Biochemist: A tyrosine on one helix of our target, an NTF2-related export protein from Pentapetalae, meets both chains of an antibody Fv.

The target sequence is: MGLGEWGKRGRGREEMEEQVEGLGRAFVDHYYYLFDNDRSSLPSLYHSTSMLTFEGHKVQGVDEISQKLNLLPFDQCQHVISTIDSQPSSFTGGIMVFVSGSLKLPGEEHQLRFSQMFHLVPSSEGSFFVQNDIFRLNYG

The starting Fv is: VH: EVQLQQSGPELVKPGASVKMSCKASGYTFTKYLMHWNKQSHGKSLEWIGYIKPATDATGYNHKFKGKATLTVDKSSSTAYMDVRTLTSEDSAVYYCGRWSSSGLDYWGQGTTLTVSS VL: DVLMTQTPLSLPVSLGDQASISCRSSQTPLLRWLSNLLEWYLQKPGQSPKLLIYKVSNRASGVPDRFSGSGSGTDFTLKISRVEAEDLGVYYCFQGAAPQSTFGGGTKLEIK

Here is the predicted structure of the unmutated complex.
Amino acid sequence: MGLGEWGKRGRGREEMEEQVEGLGRAFVDHYYYLFDNDRSSLPSLYHSTSMLTFEGHKVQGVDEISQKLNLLPFDQCQHVISTIDSQPSSFTGGIMVFVSGSLKLPGEEHQLRFSQMFHLVPSSEGSFFVQNDIFRLNYG
Amino acid sequence: EVQLQQSGPELVKPGASVKMSCKASGYTFTKYLMHWNKQSHGKSLEWIGYIKPATDATGYNHKFKGKATLTVDKSSSTAYMDVRTLTSEDSAVYYCGRWSSSGLDYWGQGTTLTVSS
Amino acid sequence: DVLMTQTPLSLPVSLGDQASISCRSSQTPLLRWLSNLLEWYLQKPGQSPKLLIYKVSNRASGVPDRFSGSGSGTDFTLKISRVEAEDLGVYYCFQGAAPQSTFGGGTKLEIK
């Protein structure tokens, strides 16, 4: 059940754009809820072909991604989302999601700014997984 | 031993506010979310929202946004819920619950709120 | 909003029977992890709810192995292999994906 199949219904472009925006927002809400509160559940969102780039350092596959995420010094962090942009990726039937916001850490007065890009791709069973993930802290 | 001890029953008039408490013991308060749930007499549970003690972040069921306010006092390991502009529909038992990746594994005993004209 | 529909609303049993309770989500599982955050709770009369099952099929600490959870997508089931008197009460399913967390309407397990 890729976006290509869904985008062929009804009024076409406007309906597909609304579905893509809705899915992107739902993904962002749940991704960061898990990151901030149940980070050990995040690896299940990825695939063996997935790649994460964190501040320029690349890892691939669920095991390496899991290890990277669990070692991040973001215990008890809170993402505060400012913007979400979502686009269909018609070649893959997926969704590109670009996020900007800030990261609040316990005991820190200043929040860190960040940007993150996700490429969500449909599985053979029709649900989406994270194929690509790029995270950057935005230094001032 | 993990325990969540909630404040005692409340009988209040319509239009008032009430603030109830949930005191946690037996674990590191800032490592878990605290969730709140409502159960009107003879009815299903309704999820109200959560608070993250480490950061004061909250998330609410839209039905309760503006109605319930969740706060914590980290020094006393206590979560609070303030329910405002009370009506008879707010009469219920209110539960706090500790959340982890294994669900709401410990619940308070409940606080009964009766709103009577 | 996600709607969780439980069936049946009331399930009369004899002690020692098998029991099966269904929970259906109104939301299509477009995101893999939504279907994985399903929990089951038992509320005995006069008591707070207690967690039985988390993440579809994992029994919580201290829960007897006569309880089992299963399901995927939008359809989930709680089974009790041999009902005992302490199993009577109201069972709730719960979609744990905050901020859209939602309880089902409940299923009362009671003696015939």
């Amino acid at each position: 059940m890729g976006l290509g199949e869904w985008g062929k219904r009804g009024r076409g472009r406007e309906e597909m754009e609304e579905q893509v925006e809705g899915l992107g927002r739902a993904f962002v809400d749940h991704y960061y809820y898990l990151f901030d509160n149940d980070r050990s559940s995040l690896p299940s969102l990825y695939h063996s072909t997935s790649m994460l780039t964190f501040e320029g350092h690349k890892v691939q596959g669920v095991d390496e991604i899991s290890q990277k995420l669990n070692l991040l010094p973001f215990d008890q962090c809170q993402h505060v989302i400012s913007t979400i942009d979502s686009q269909p990726s018609s070649f893959t039937g997926g969704i590109m999601v670009f996020v900007s916001g800030s990261l609040k850490l316990p005991g820190e007065e200043h929040q860190l700014r960040f940007s993150q890009m996700f490429h969500l791709v449909p599985s053979s069973e029709g649900s989406f997984f994270v194929q690509n993930d790029i995270f950057r802290l935005n230094y001032g | 031993e993990v325990q969540l001890q909630q404040s005692g029953p409340e009988l209040v008039k319509p239009g008032a506010s009430v603030k109830m408490s949930c005191k946690a013991s037996g674990y590191t308060f800032t490592k878990y979310l605290m969730h709140w749930n409502k159960q009107s007499h003879g009815k299903s549970l309704e999820w109200i929202g959560y608070i993250k003690p480490a950061t004061d972040a909250t998330g609410y069921n839209h039905k309760f946004k503006g109605k319930a306010t969740l706060t914590v006092d980290k020094s006393s390991s206590t979560a609070y819920m303030d329910v405002r502009t009370l009506t008879s529909e707010d009469s219920a038992v209110y539960y706090c619950g500790r959340w982890s990746s294994s669900g709401l594994d410990y619940w308070g005993q409940g606080t009964t709120l009766t709103v009577s004209s | 909003d996600v709607l969780m529909t439980q069936t049946p609303l009331s399930l009369p049993v004899s002690l020692g029977d098998q029991a099966s309770i269904s929970c259906r989500s109104s939301q299509t599982p477009l995101l893999r992890w939504l279907s994985n955050l399903l929990e089951w709770y038992l509320q005995k009369p006069g008591q707070s709810p207690k967690l039985l099952i988390y993440k579809v099929s994992n029994r919580a600490s201290g829960v007897p192995d006569r309880f089992s959870g299963s399901g995927s997508g939008t359809d989930f089931t709680l089974k009790i292999s041999r009902v005992e008197a302490e199993d009577l009460g109201v069972y709730y399913c719960f979609q744990g994906a905050a901020p859209q967390s939602t309880f089902g309407g409940g299923t009362k397990l009671e003696i015939k």

Structural biologist: Every structure and binding effect here is computed, not measured. HC and LC mark the antibody's heavy and light chains, each numbered sequentially. The template is the best design so far.

Biochemist: The first trial makes HC Lys31 to Val and LC Ala98 to Leu. The lysine grazes target Gln76; the alanine meets target Tyr33, its backbone hydrogen-bonding to His30.

Structural biologist: Predicted binding is far weaker, with no reliable pose. Leucine may crowd the helix, though either mutation could be responsible.

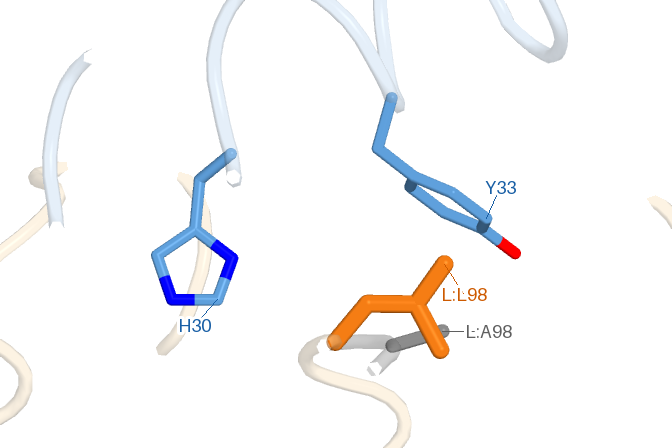
LC Ala98 to Leu, overlaid on the earlier pose, with the old side chain gray, the new orange, and target His30 and Tyr33 blue. Dashes in these pictures mark polar contacts in a single prediction; the discussion ignores those that don't recur across predictions.

Biochemist: What about LC Pro99 to Tyr, in CDR-L3? The proline has no consistent contact.

Structural biologist: Predicted binding is essentially unchanged. Tyrosine reaches target Asp29, apparently to little benefit.

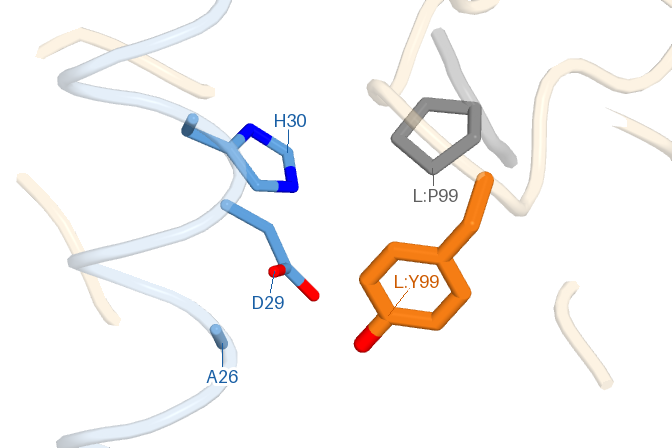
LC Pro99 to Tyr, with target Ala26, Asp29 and His30.

Biochemist: And HC Lys52 to Gly with LC Leu30 to Pro? The lysine hydrogen-bonds to target Asp36, Asn37 and Cys77; the leucine touches target Trp6 and pairs backbones with Phe128.

Structural biologist: This is expected to be a much weaker binder, and its placement is uncertain. Glycine lacks lysine's amine and proline lacks a backbone NH, so both could cost hydrogen bonds.

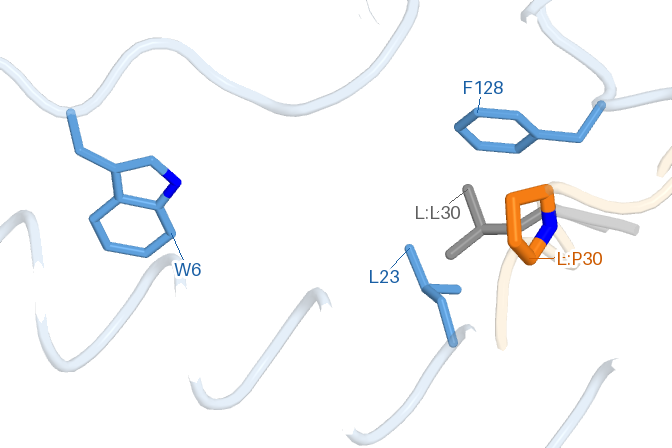
LC Leu30 to Pro, with target Trp6, Leu23 and Phe128.

Biochemist: HC Tyr50 to Pro with LC Arg32 to Gln? The tyrosine rests against target Tyr33; the arginine skims target Phe128 and its surroundings.

Structural biologist: Predicted binding is much weaker, and no clear pose emerges. Lost aromatic packing is one possible cause.

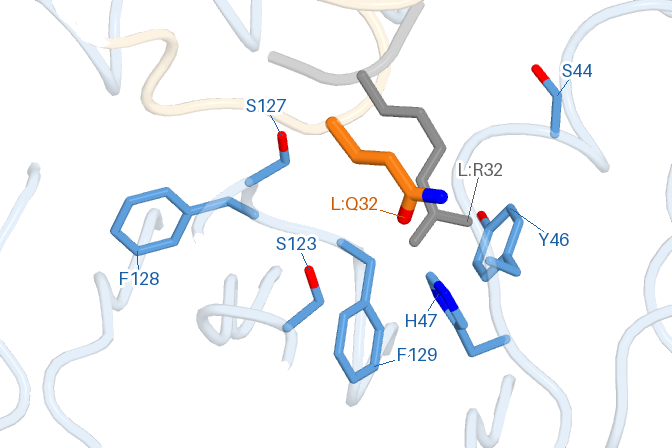
LC Arg32 to Gln, with target Ser44, Tyr46, Phe128 and Phe129.

Biochemist: HC Ala57 to Gly with LC Trp33 to Phe? The alanine contacts target Gln78, the tryptophan target Phe27, His30, Leu34 and Leu45.

Structural biologist: Predicted binding is stronger, and both enter the template. Glycine only brushes Gln78, while phenylalanine lies against target Ser41 and Ser44. LC Pro29 gains a backbone hydrogen bond to target Ser127, and LC Leu30 gains packing against target Ala26 and Phe128. The smaller ring may let CDR-L1 settle, but neither mutation is isolated.

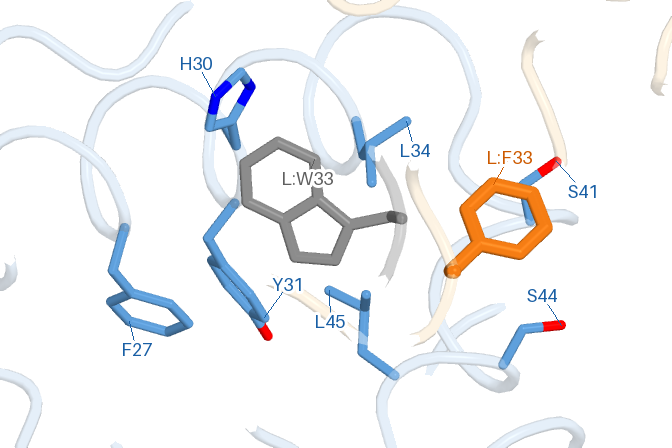
LC Trp33 to Phe, with target Phe27, His30, Ser41 and Ser44.

Biochemist: LC Leu30 to Ile with LC Ala97 to Asn? The leucine now contacts target Leu23, Ala26, Phe27 and Phe128; the alanine grazes target His30.

Structural biologist: Predicted binding holds level, so the template stays. Isoleucine keeps Leu23, Ala26 and the backbone bond to Phe128, which perhaps suffices. Asparagine remains peripheral.

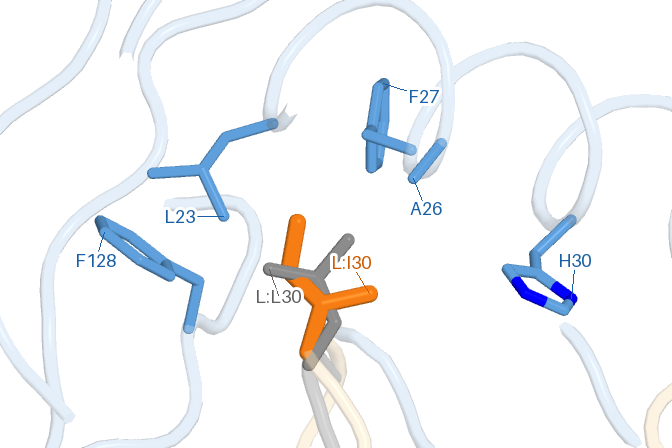
LC Leu30 to Ile, with target Leu23, Ala26 and Phe128.

Biochemist: HC Gly57 to Asn with LC Ala98 to Asn? The glycine brushes target Gln78; the alanine still engages target His30 and Tyr33.

Structural biologist: That is expected to be a far weaker binder. The asparagines contact Gln78 and Tyr33 respectively, but the His30 hydrogen bond disappears and CDR-L1 contacts rearrange. Both larger replacements for LC Ala98 accompany losses, suggesting limited room, though neither comes alone.

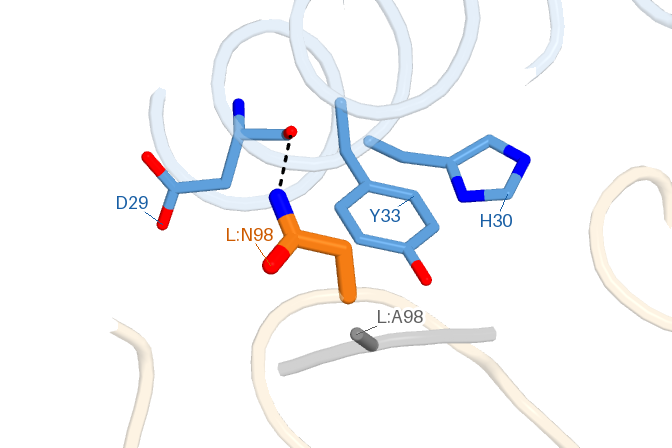
LC Ala98 to Asn, with target Asp29, His30 and Tyr33.

Biochemist: HC Leu33 to Val with HC Ala54 to Gly? The leucine sits against target Tyr33 and Asn37, the alanine against target Gln76.

Structural biologist: Predicted binding is far weaker, without a dependable pose. Shortening both side chains may leave gaps.

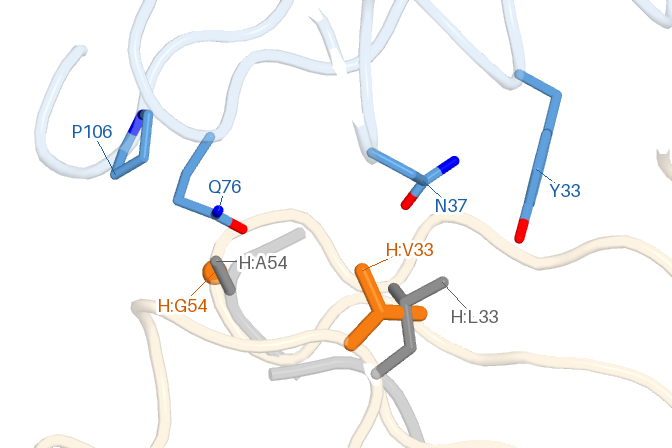
HC Leu33 to Val and HC Ala54 to Gly, with target Tyr33, Asn37 and Gln76.

Biochemist: Then that same HC Leu33 to Pro, with LC Arg32 to Tyr? The arginine now pairs backbones with target Phe128 and contacts Phe129.

Structural biologist: Again predicted binding is much weaker, and the new contacts are uncertain. Proline might distort CDR-H1, or tyrosine might fit poorly.

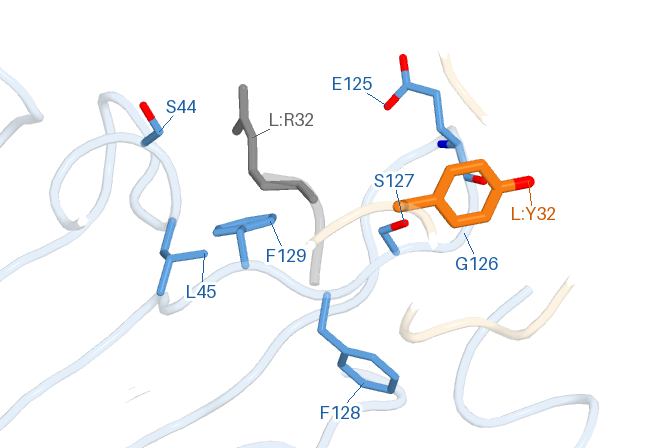
LC Arg32 to Tyr, overlaid on the earlier pose, with target Phe128 and Phe129.

Biochemist: HC Ser101 to Leu, in CDR-H3? The serine just reaches target Asp38.

Structural biologist: This alone makes predicted binding far weaker, leaving no trustworthy pose. A bulky hydrophobe probably fits badly beside that carboxylate.

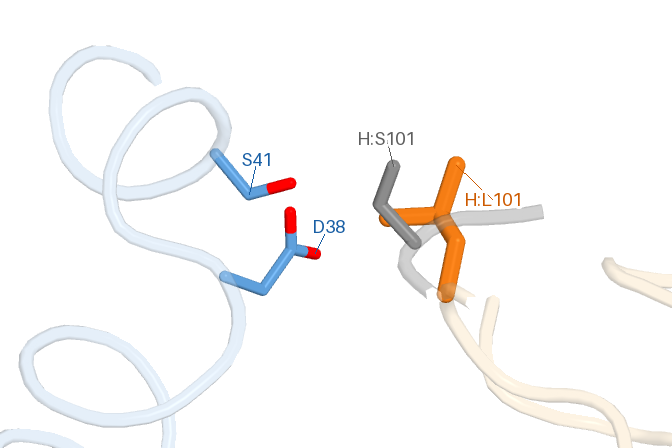
HC Ser101 to Leu, with target Asp38 and Ser41.

Biochemist: And the same HC Ser101 to Gly, with LC Leu34 to Pro? That leucine leans on target His30.

Structural biologist: This is expected to be a stronger binder and becomes the template. Glycine skims target Asn37 and Asp38, and proline makes no lasting contact. Elsewhere, some CDR-L1 contacts go, but LC Phe33 gains target Phe27 and Phe128, and the HC Gly57 backbone bonds to target Gln78. Loop reshaping may explain it, with either mutation contributing.

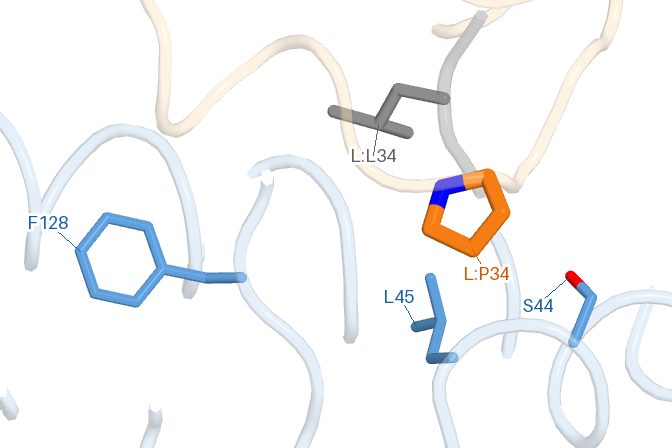
LC Leu34 to Pro, the old binder overlaid on the new pose, with target Ser44, Leu45 and Phe128.

Biochemist: HC Leu33 to Thr by itself? The leucine still contacts target Tyr33 and Asn37.

Structural biologist: Predicted binding is much weaker. Threonine hydrogen-bonds to Asn37, but the Tyr33 packing goes, as does the bond from HC Lys52 to Asn37. A polar contact seems a poor substitute for leucine's nonpolar reach.

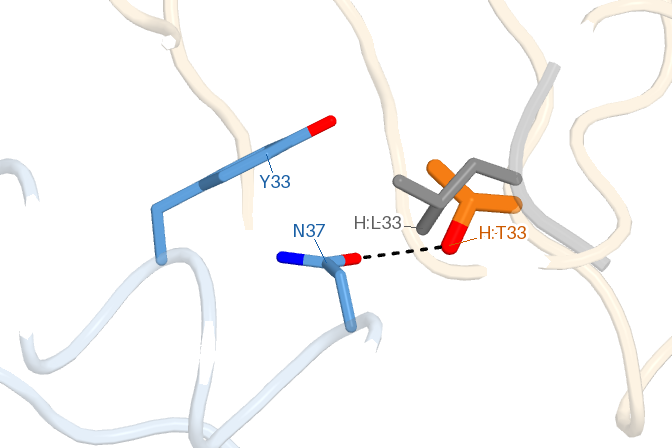
HC Leu33 to Thr, with target Tyr33 and Asn37.

Biochemist: LC Gly96 to Pro with LC Ala97 to Thr? Both lightly touch target Tyr33, the alanine also His30.

Structural biologist: Predicted binding is about the same, and neither is kept. Proline still grazes Tyr33 and threonine has no regular partner, so little seems to be at stake.

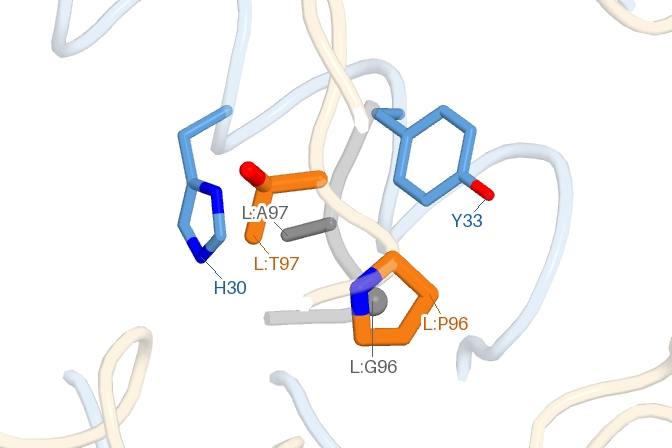
LC Gly96 to Pro and LC Ala97 to Thr, with target His30 and Tyr33.

Biochemist: LC Pro99 to Ser? In this template the proline rests on target Asp29.

Structural biologist: Predicted binding is stronger, so serine is carried forward. It hardly touches Asp29, while LC Arg32 gains a backbone hydrogen bond with target Phe128. Since tyrosine made no difference on an earlier template, small size may matter, but the local contacts don't explain the gain.

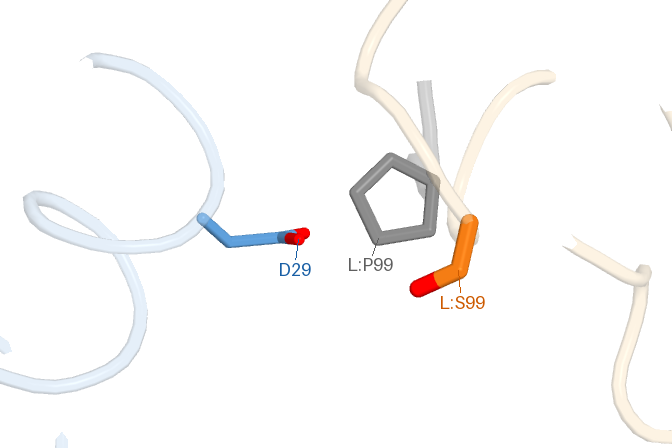
LC Pro99 to Ser, with target Asp29.

Biochemist: HC Lys52 to Tyr with LC Phe33 to Ser? The lysine hydrogen-bonds to target Asp36, Asn37 and Gln76; the phenylalanine nestles against target Phe27, Leu120 and Phe128.

Structural biologist: The result is expected to be a far weaker binder. The pose shifts, tyrosine keeps only packing against Gln76, and serine brushes target Ser44. Losing the polar network, the aromatic packing or both is the likely cause.

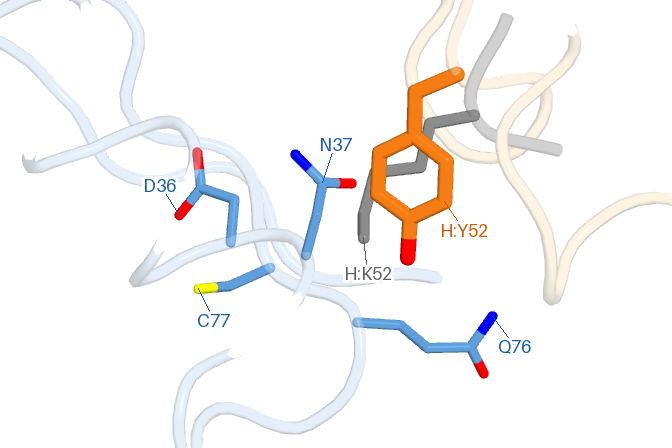
HC Lys52 to Tyr, with target Asp36, Asn37, Gln76 and Cys77.

Biochemist: HC Lys31 to Pro? That lysine still only grazes target Gln76.

Structural biologist: Predicted binding is weaker. Proline grazes Gln76 too, but HC Lys52 trades its Gln76 hydrogen bond for one to the backbone of target Cys77, suggesting an indirect effect through loop shape.

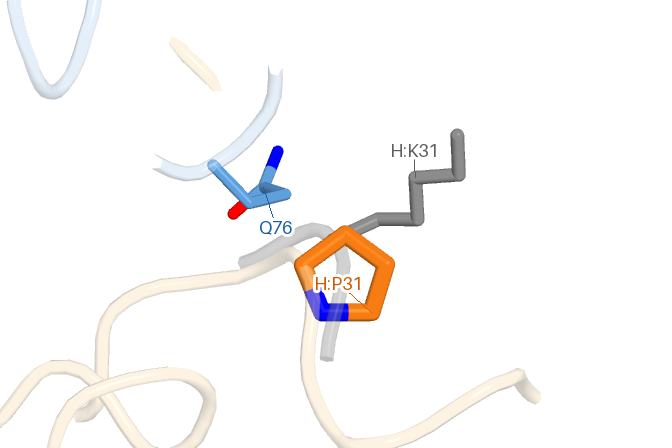
HC Lys31 to Pro, with target Gln76.

Biochemist: HC Ala54 to Asn with LC Lys55 to Leu? The alanine meets target Gln76; the lysine forms a salt bridge with target Asp38 and a hydrogen bond with Ser41.

Structural biologist: Predicted binding is far weaker, with no convincing placement. Leucine cannot form that salt bridge, a plausible cause, though asparagine may also crowd Gln76.

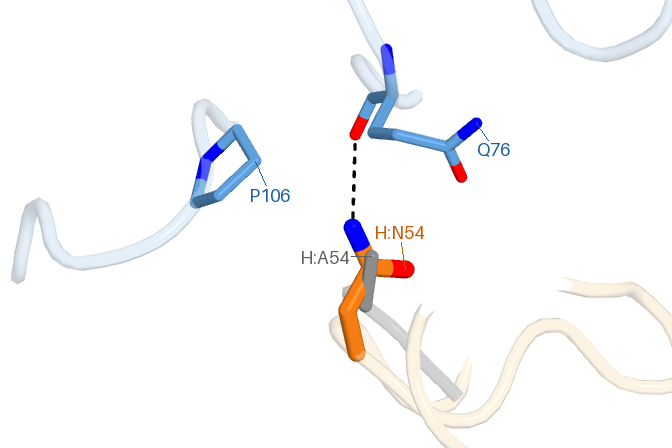
HC Ala54 to Asn, with target Gln76 and Pro106.

Biochemist: Which design comes out best?

Structural biologist: The one combining HC Ala57 to Gly, HC Ser101 to Gly, LC Trp33 to Phe, LC Leu34 to Pro and LC Pro99 to Ser. It is expected to be a far stronger binder than the start, with a confidently modelled interface.

Its sequence is: VH: EVQLQQSGPELVKPGASVKMSCKASGYTFTKYLMHWNKQSHGKSLEWIGYIKPATDGTGYNHKFKGKATLTVDKSSSTAYMDVRTLTSEDSAVYYCGRWSGSGLDYWGQGTTLTVSS VL: DVLMTQTPLSLPVSLGDQASISCRSSQTPLLRFPSNLLEWYLQKPGQSPKLLIYKVSNRASGVPDRFSGSGSGTDFTLKISRVEAEDLGVYYCFQGAASQSTFGGGTKLEIK

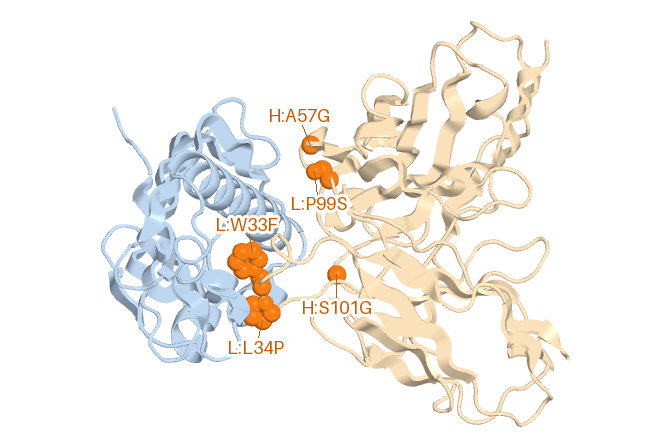
The final complex, with the target pale blue, the binder pale orange and the changed side chains as orange spheres.

Biochemist: So what does this target want?

Structural biologist: The predictions favor surrounding target Tyr33 with nonpolar and aromatic side chains: HC Leu33, HC Tyr50, HC Trp99, LC Leu37 and the small LC Ala98. They favor lysines at the polar sites, HC Lys52 for target Asp36, Asn37 and Gln76, and LC Lys55 for target Asp38 and Ser41. The target's hydrophobic patch of Phe27, Leu120 and Phe128 suits LC Phe33, with LC Arg32 pairing backbones alongside.

They also lean toward small residues, as in HC Gly57, HC Gly101 and LC Ser99. The clearest things to avoid are a short polar replacement for HC Leu33, bulk at HC position 101 and proline at HC position 31. Most other preferences rest on paired mutations or modelled contacts and are less certain.